# Side-chain edits at a nanobody interface with a DUF6176 family protein

The target was a DUF6176 family protein from Actinomycetes: MRAELTRFRVLPGHSAVVEEWMAFLRRHEAAVRETLPAEKMHVESVFTETVDGVQYLYWYSVQGEGGASVADSTHWLGRVHLDYWDRCIDPDYPPQDLTLCQHVTSQEVEAAARATQ

The starting binder was a nanobody (VHH) of 126 residues: EVQLVESGGGLVQPGGSLRLSCAASGFTFSLYFMSWVRQAPGKGLEWIGRINSSSYTKYNPSLKSLVTISRDNSKNTLYLQMNSLRAEDTATYYCARLSVTYDLRAKGLSSVIDYWGQGTTVTVSS

The two are predicted to dock like this:
């Protein structure tokens, strides 16, 4: 299992687009859940903050080995997701991988993750 | 079967304008990013720009002031408006469908052209 936390910058003036995007994901949570096995994604969480008028998204993931990236998906959800990304994530801000200092999961959770691999 | 059919090419005088169309069929057009690419005689391919499903555009910086890409999802049609045409804009213009993915390793969007049209030829000549 590999845990990552990456910070992305939102384009100025696009906080409403981010809100639409997150509401879309929540509305379609069951469909989002269906995409996780192929990606070997055990946990995916998105956080946001605004610092000095600049909005950031933090993408936290715990992924198993051999997981596919979000490919050219035939699933309609993946295409809508990529459209939102294109609209509001600043491509000129390099993604910032935060340093992992400590990651601990319960033995029960680790056993469940191994069983799905 | 995926089909992309360009139209609207022809002879135009320098300083003129031209609107190209691309009729799409065989796929759900409204869900795909689309692109325009051109190839001048004896030259390599030159990317013009692309448009996402919500009509957000990105352009080749060298062409940005000369072109506008738009789409009408209700008509499955992609458009390229070109203004103030010059002799160097003489080329075959291709409509292209983009396969776009998010690559977690690269932490960004990546794209490739997965289908091309046959092209339409624009000649800018006095």
């Amino acid at each position: 299992m590999r845990a990552e936390l990456t910070r992305f910058r939102v384009l100025p003036g696009h906080s409403a687009v981010v809100e639409e995007w997150m509401a879309f994901l929540r509305r379609h949570e069951a469909a989002v859940r269906e995409t996780l096995p192929a990606e070997k994604m055990h946990v995916e969480s998105v956080f946001t903050e605004t610092v000095d008028g600049v909005q950031y998204l933090y993408w936290y993931s715990v992924q198993g080995e051999g997981g596919a990236s979000v490919a050219d998906s035939t699933h309609w959800l993946g295409r809508v997701h990529l459209d939102y990304w294109d609209r509001c994530i600043d491509p000129d801000y390099p993604p910032q991988d935060l340093t992992l200092c400590q990651h601990v999961t319960s033995q029960e959770v680790e056993a469940a993750a191994r069983a799905t691999q | 079967e995926v089909q992309l059919v360009e139209s609207g090419g022809g002879l135009v005088q320098p300083g003129g304008s031209l609107r190209l169309s691309c009729a799409a069929s065989g796929f759900t057009f409204s869900l795909y990013f689309m692109s325009w690419v051109r190839q001048a005689p004896g030259k390599g391919l030159e990317w013009i720009g692309r448009i996402n499903s919500s009509s957000y555009t990105k352009y080749n910086p060298s062409l940005k002031s000369l072109v506008t890409i738009s789409r009408d999802n209700s008509k499955n049609t992609l458009y390229l408006q070109m203004n103030s045409l010059r002799a160097e804009d003489t080329a075959t213009y291709y409509c292209a469908r983009l396969s776009v993915t998010y690559d977690l390793r690269a932490k960004g969007l990546s794209s490739v052209i997965d289908y091309w049209g046959q092209g339409t030829t624009v000649t800018v000549s006095s």

The site on the target comprised a helical stretch from W76 to R87, the strand residues E4, T6 and F8, and neighboring loops that included P95 and D97. The binder's first two complementarity-determining regions, CDR1 and CDR2, faced the helical stretch, while CDR3 reached from there to the strand and loops.

All structures and changes in binding were computed, and none was confirmed by measurement. Numbering runs sequentially along each chain, not by an antibody scheme, and residues belong to the binder unless assigned to the target.

## 1. F33→N

Against the running best, initially the starting design, F33→N was predicted to lose on binding. The phenylalanine, in CDR1, had rested against target D83 and D86. With asparagine there, the binder could not be placed reliably. A small amide probably could not replace the broad surface of the ring, even beside polar partners.

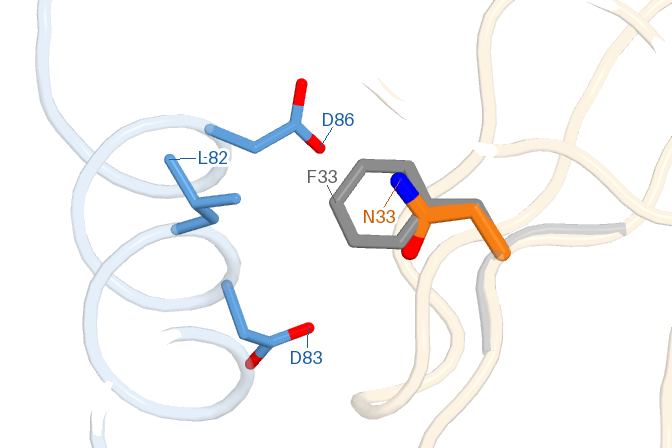
F33→N laid onto the earlier design's pose, with the old side chain gray, the new one orange, and target L82, D83 and D86 blue. Here and below, any dashes link polar atoms that lie close in one sampled model; some don't hold up in repeat predictions, and the text doesn't count them.

## 2. S99→N and A106→I

Engineered into the running best, S99→N and A106→I tightened predicted binding. Both lay in CDR3. S99 had formed a hydrogen bond with target D72, whereas N99 had no stable partner in this model, and T101 lost its packing against target A71. At position 106, where alanine had made no lasting contact, isoleucine just reached target P95.

These contacts did not explain the gain, and neither edit could be credited alone. Both were carried forward.

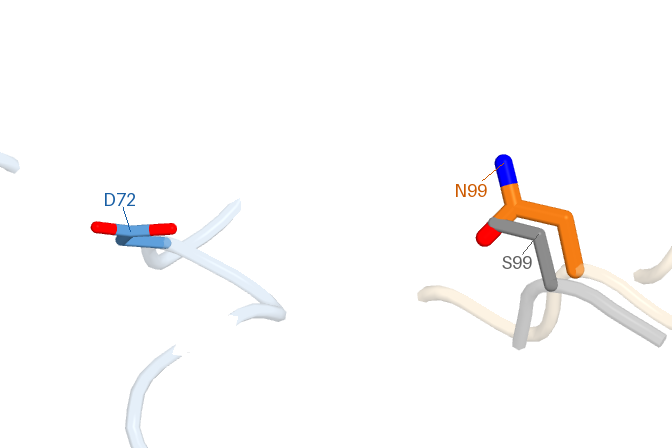
S99→N, shown with target D72.

## 3. Y102→F

Per the model, binding after Y102→F moved neither up nor down to any clear degree relative to the running best. Either ring at this CDR3 position lay against target W85, which suggested that the tyrosine hydroxyl contributed little. Elsewhere, S54 lost its backbone hydrogen bond to target D83. Y102 was retained.

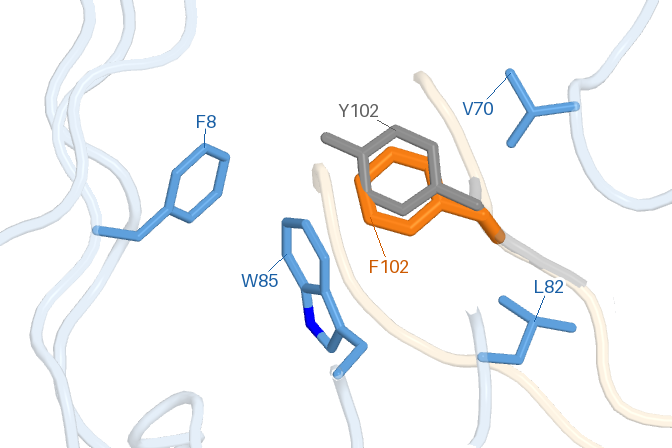
Y102→F among target F8, V70, L82 and W85.

## 4. N52→P and K58→D

After N52→P and K58→D, the binder was predicted to hold the target far more loosely than the running best did. Both CDR2 residues had engaged target D86, N52 through a hydrogen bond and K58 through a salt bridge, and the variant yielded no trustworthy complex. Proline cannot donate that hydrogen bond and restricts the backbone, while aspartate would bring negative charge toward a carboxylate. Either or both could have caused the loss, and neither was kept.

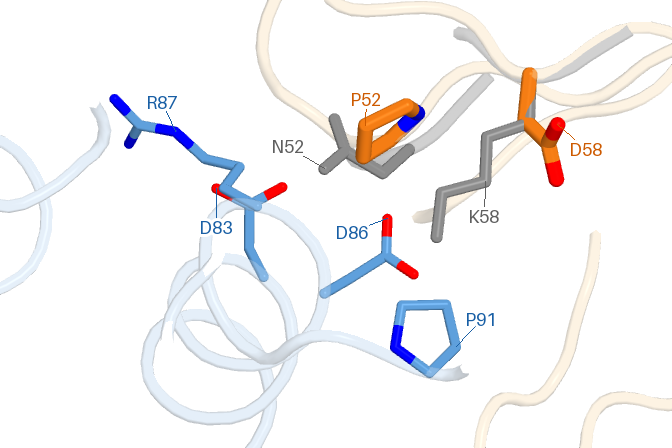
N52→P and K58→D, with target D83, D86, R87 and P91.

## 5. V100→G

Introducing V100→G gave much looser computed binding than the running best. The valine, in CDR3, had only grazed target L82, yet without it the binding mode became uncertain. So slight a contact did not account for the size of the loss. Valine may have helped to shape the loop, which glycine would leave more flexible.

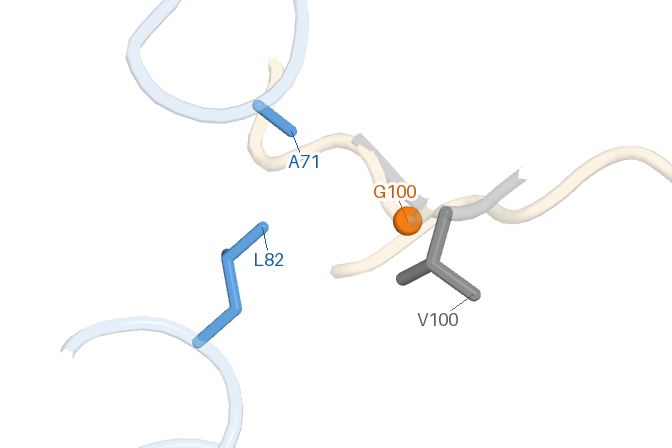
V100→G, shown with target A71 and L82.

## 6. K107→F

With K107→F swapped in, the variant ended up a far weaker predicted binder. In the running best, this CDR3 lysine formed salt bridges with target E4 and D97, gave a hydrogen bond to target T6, and lay along target F8 and P95. No dependable arrangement emerged for the variant. Phenylalanine offers neither charge nor a side-chain hydrogen-bond donor, and its ring was probably ill suited to a position between acidic groups.

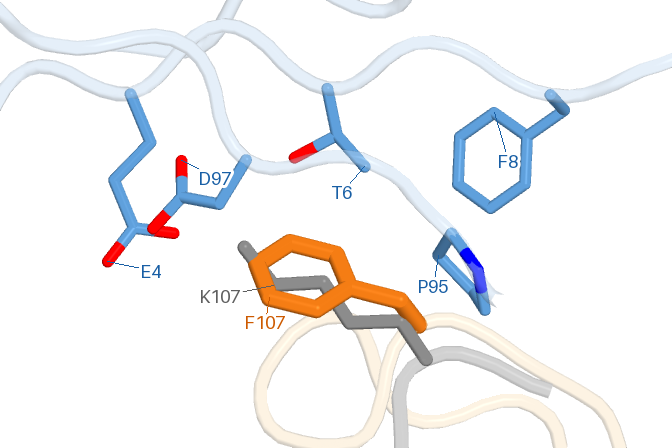
K107→F among target E4, T6, F8, P95 and D97.

## 7. L104→Q and K107→G

Against the running best, the CDR3 pair L104→Q and K107→G was expected to lose on binding. L104 had brushed target S69, and glutamine found no lasting partner. Glycine at position 107 gave up the lysine's salt bridges and hydrogen bond, keeping only a faint contact with target P95. Removal of the lysine was the likelier cause, in keeping with K107→F, although the edits were not separated.

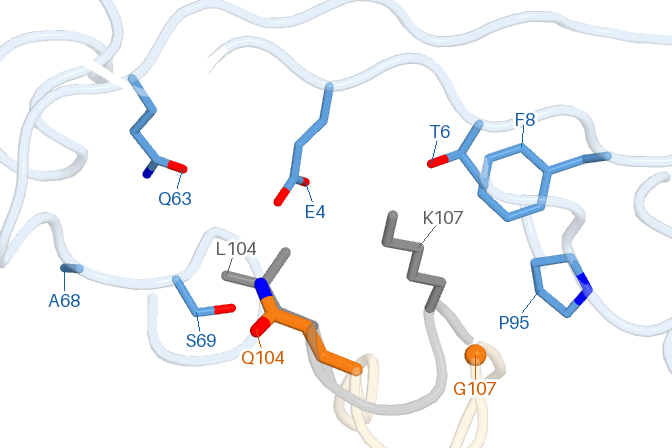
L104→Q and K107→G, with target residues including E4, T6, F8, S69 and P95.

## 8. N52→K and S53→K

Built into the running best, N52→K and S53→K greatly loosened modelled binding. N52 had been hydrogen-bonded to target D86, and S53 had made a backbone hydrogen bond with target D83. The variant could not be positioned with confidence. Lysines complement these aspartates in charge, but may have been too long for a loop lying so close to the helix. The share of each edit remained unknown.

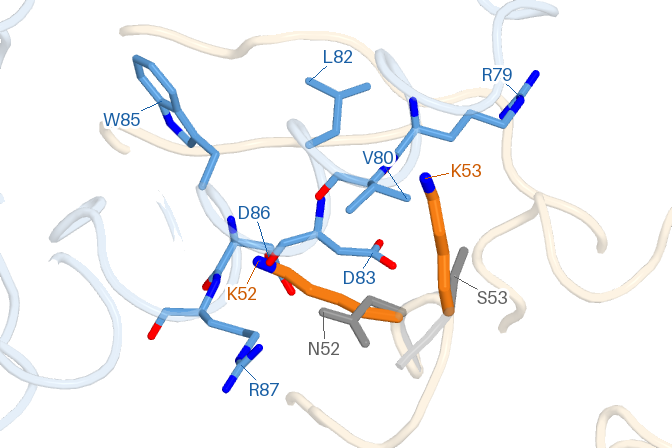
N52→K and S53→K laid onto the earlier design's pose, with target residues including R79, D83, D86 and R87.

## 9. F33→L and N52→Q

Per the model, binding after F33→L and N52→Q moved sharply downward relative to the running best. F33 had covered target D83 and D86, and N52 had bonded to the latter; the variant's contacts could not be established. Leucine remains hydrophobic and glutamine remains an amide, so the result suggested that exact shape or length mattered at one or both positions.

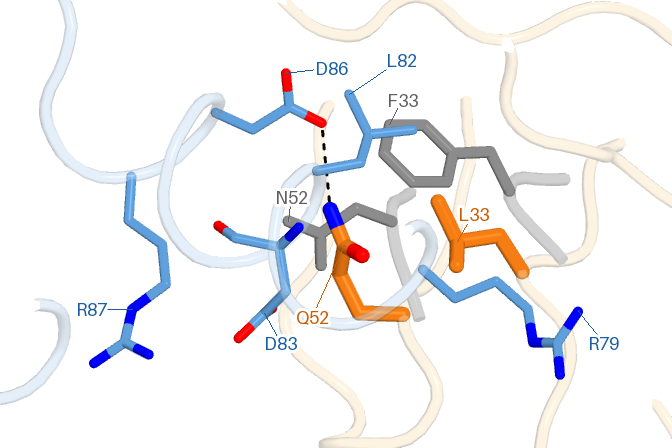
F33→L and N52→Q, with target R79, L82, D83, D86 and R87.

## 10. V100→F

After V100→F, the binder's computed hold on the target was far looser than that of the running best. Valine's marginal contact with target L82 gave way to a complex too uncertain to interpret. Since glycine had also fared badly, position 100 appeared to need a side chain of moderate size, perhaps to support CDR3 without crowding it.

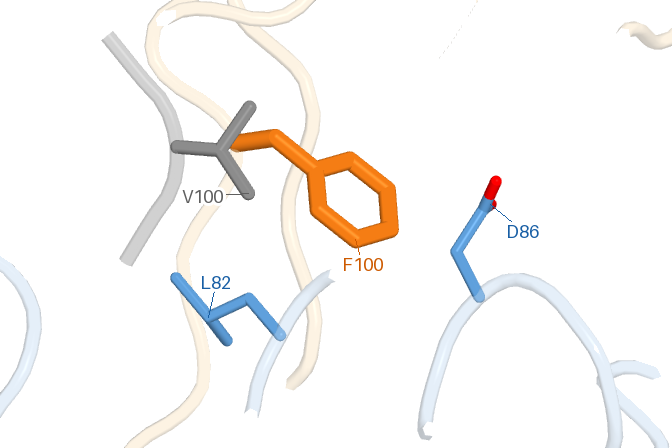
V100→F, shown with target L82 and D86.

## 11. S53→R

When S53→R was introduced, predicted binding was looser than in the running best. In place of serine's backbone hydrogen bond with target D83, arginine formed a salt bridge to that residue, bonded to the backbone of target R79, and leaned against both. However, Y32 lost its hydrogen bond and packing with target R79, and S54 lost its backbone hydrogen bond to target D83. The new interactions apparently did not repay what the neighbors gave up, and the edit was dropped.

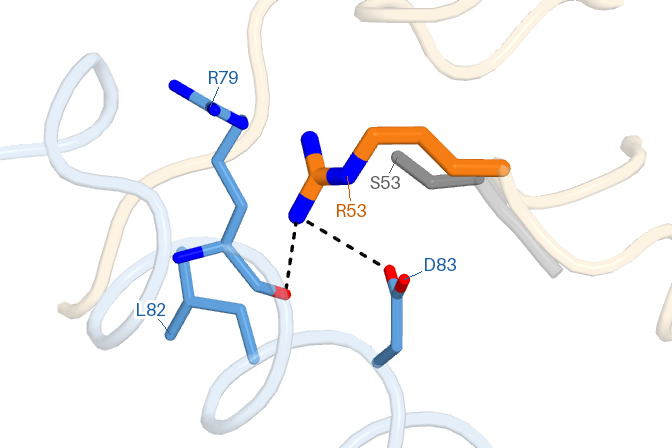
S53→R beside target R79, L82 and D83.

## 12. L109→G

Swapping in L109→G left a weaker predicted binder than the running best. This CDR3 leucine had nestled against target W85 and D86, and the glycine variant had no well-defined placement. The likely cost was the loss of nonpolar surface against the tryptophan, possibly compounded by a more mobile loop.

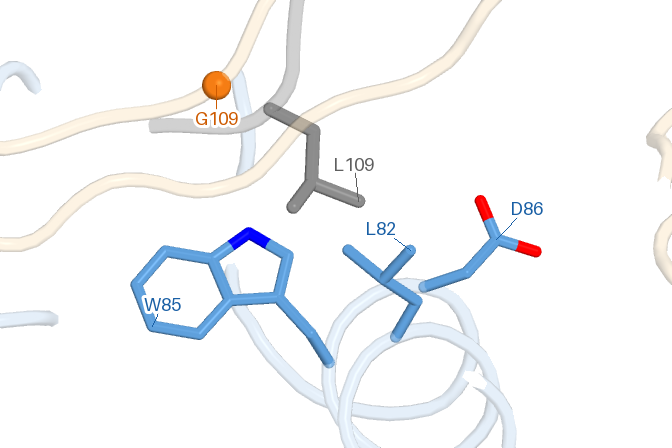
L109→G beside target L82, W85 and D86.

## 13. Y102→R

Against the running best, Y102→R was predicted to lose heavily on binding. The tyrosine had lain against target W85, whereas the arginine variant gave no reliable bound structure. Given that phenylalanine had been tolerated, this position seemed to call for an uncharged aromatic ring, which a flexible, charged side chain could not imitate.

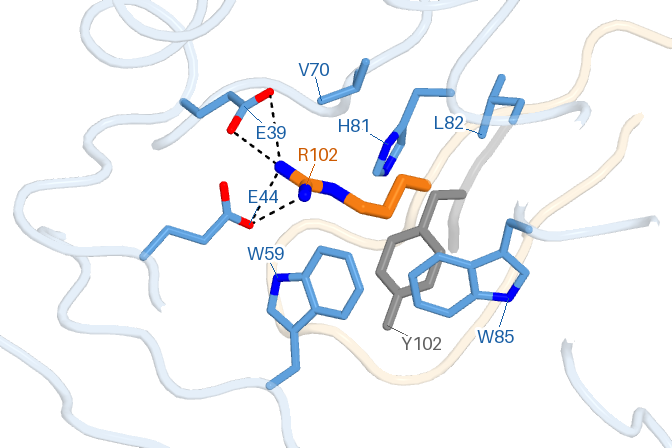
Y102→R, with target residues including E39, E44, W59, H81 and W85.

## 14. T101→S

Engineered into the running best, T101→S roughly preserved predicted binding. The CDR3 threonine had made only glancing contact with target L82. Serine lightly touched target A71 and L82, and N52 gained packing against target D83. The threonine methyl group thus seemed dispensable, but its removal brought no clear advantage, and T101 stayed.

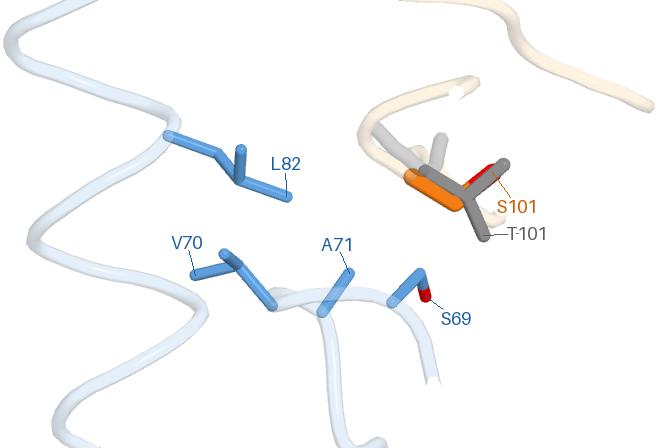
T101→S, with target S69, V70, A71 and L82.

## 15. Y56→L

Per the model, binding after Y56→L moved upward relative to the running best. The CDR2 tyrosine had rested against target R87, while leucine met target D86 as well. The smaller, branched side chain may have fitted better against the aliphatic portions of these charged residues. The edit was carried forward.

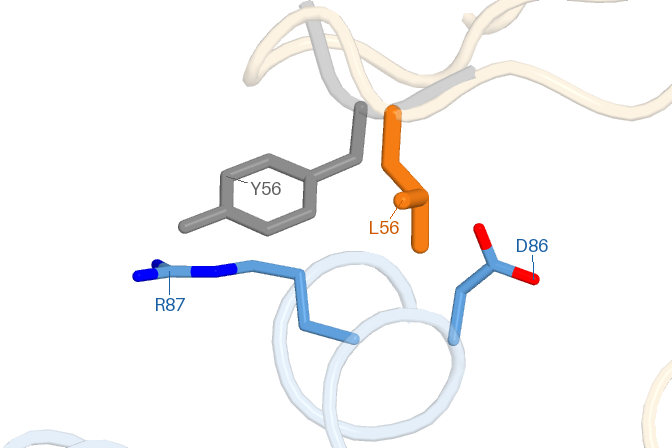
Y56→L beside target D86 and R87.

## 16. S53→L

After S53→L, the binder was expected to hold the target more tightly than the running best did. In that design, serine lay against target D83 and made a backbone hydrogen bond with it. Leucine preserved these interactions and also reached target V80. Elsewhere, S54 gained packing against target R87, while L31 lost its packing against target R79 and L56 against target D86.

The added hydrophobic contact plausibly explained the gain, since leucine, unlike arginine at this position, left the hydrogen bonds of Y32 and S54 intact. The edit was kept.

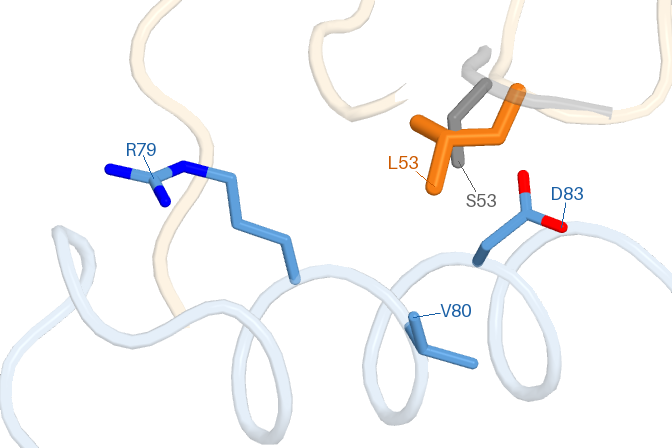
S53→L beside target R79, V80 and D83.

## The resulting design

The best design overall combined S53→L, Y56→L, S99→N and A106→I. Its interface was modelled with confidence, and it was predicted to bind far better than the start. In this complex, N99 formed a hydrogen bond with target S73.

Its sequence was: EVQLVESGGGLVQPGGSLRLSCAASGFTFSLYFMSWVRQAPGKGLEWIGRINLSSLTKYNPSLKSLVTISRDNSKNTLYLQMNSLRAEDTATYYCARLNVTYDLRIKGLSSVIDYWGQGTTVTVSS

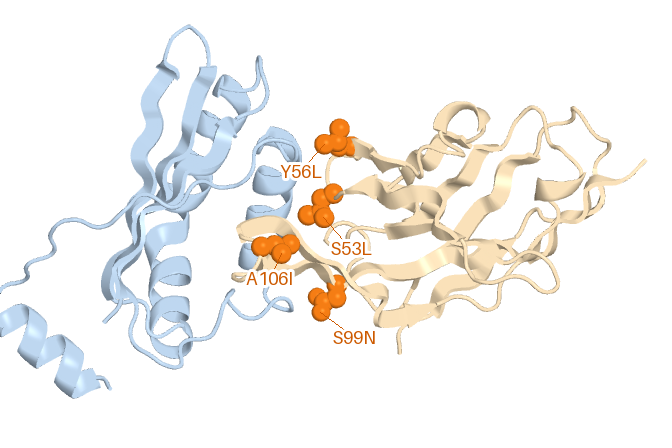
The whole final complex, with the target pale blue, the binder pale orange, and side chains that differ from the start as orange spheres.

## What the target wanted from a binder

The predictions favored precisely placed polar groups opposite the target's acidic residues. On the helix, R50 and K58 formed salt bridges with target D86, while the short side chains of N52 and S54 supplied hydrogen bonds around target D83 and D86. Y32 bonded to target R79. At the strand, K107 linked target E4, T6 and D97. Of these binder residues, only K107 was edited alone; N52 and K58 were changed only in paired edits, and the case for Y32, R50 and S54 rested on their contacts.

Around these groups, the predictions favored well-fitted nonpolar surface: phenylalanine at 33, tyrosine or phenylalanine at 102 and leucine at 109 beside target W85, leucine at 53 toward target V80, and leucine over tyrosine at 56. Valine was preferred at 100 despite its slight contact, and N99 and I106 were supported only as a pair.

The predictions disfavored glycine at 100 or 109, a bulky ring at 100 or 107, asparagine at 33, and arginine at 102, as well as every variant that replaced N52. They also argued against long, basic side chains at 53, where even a new salt bridge came with weaker computed binding.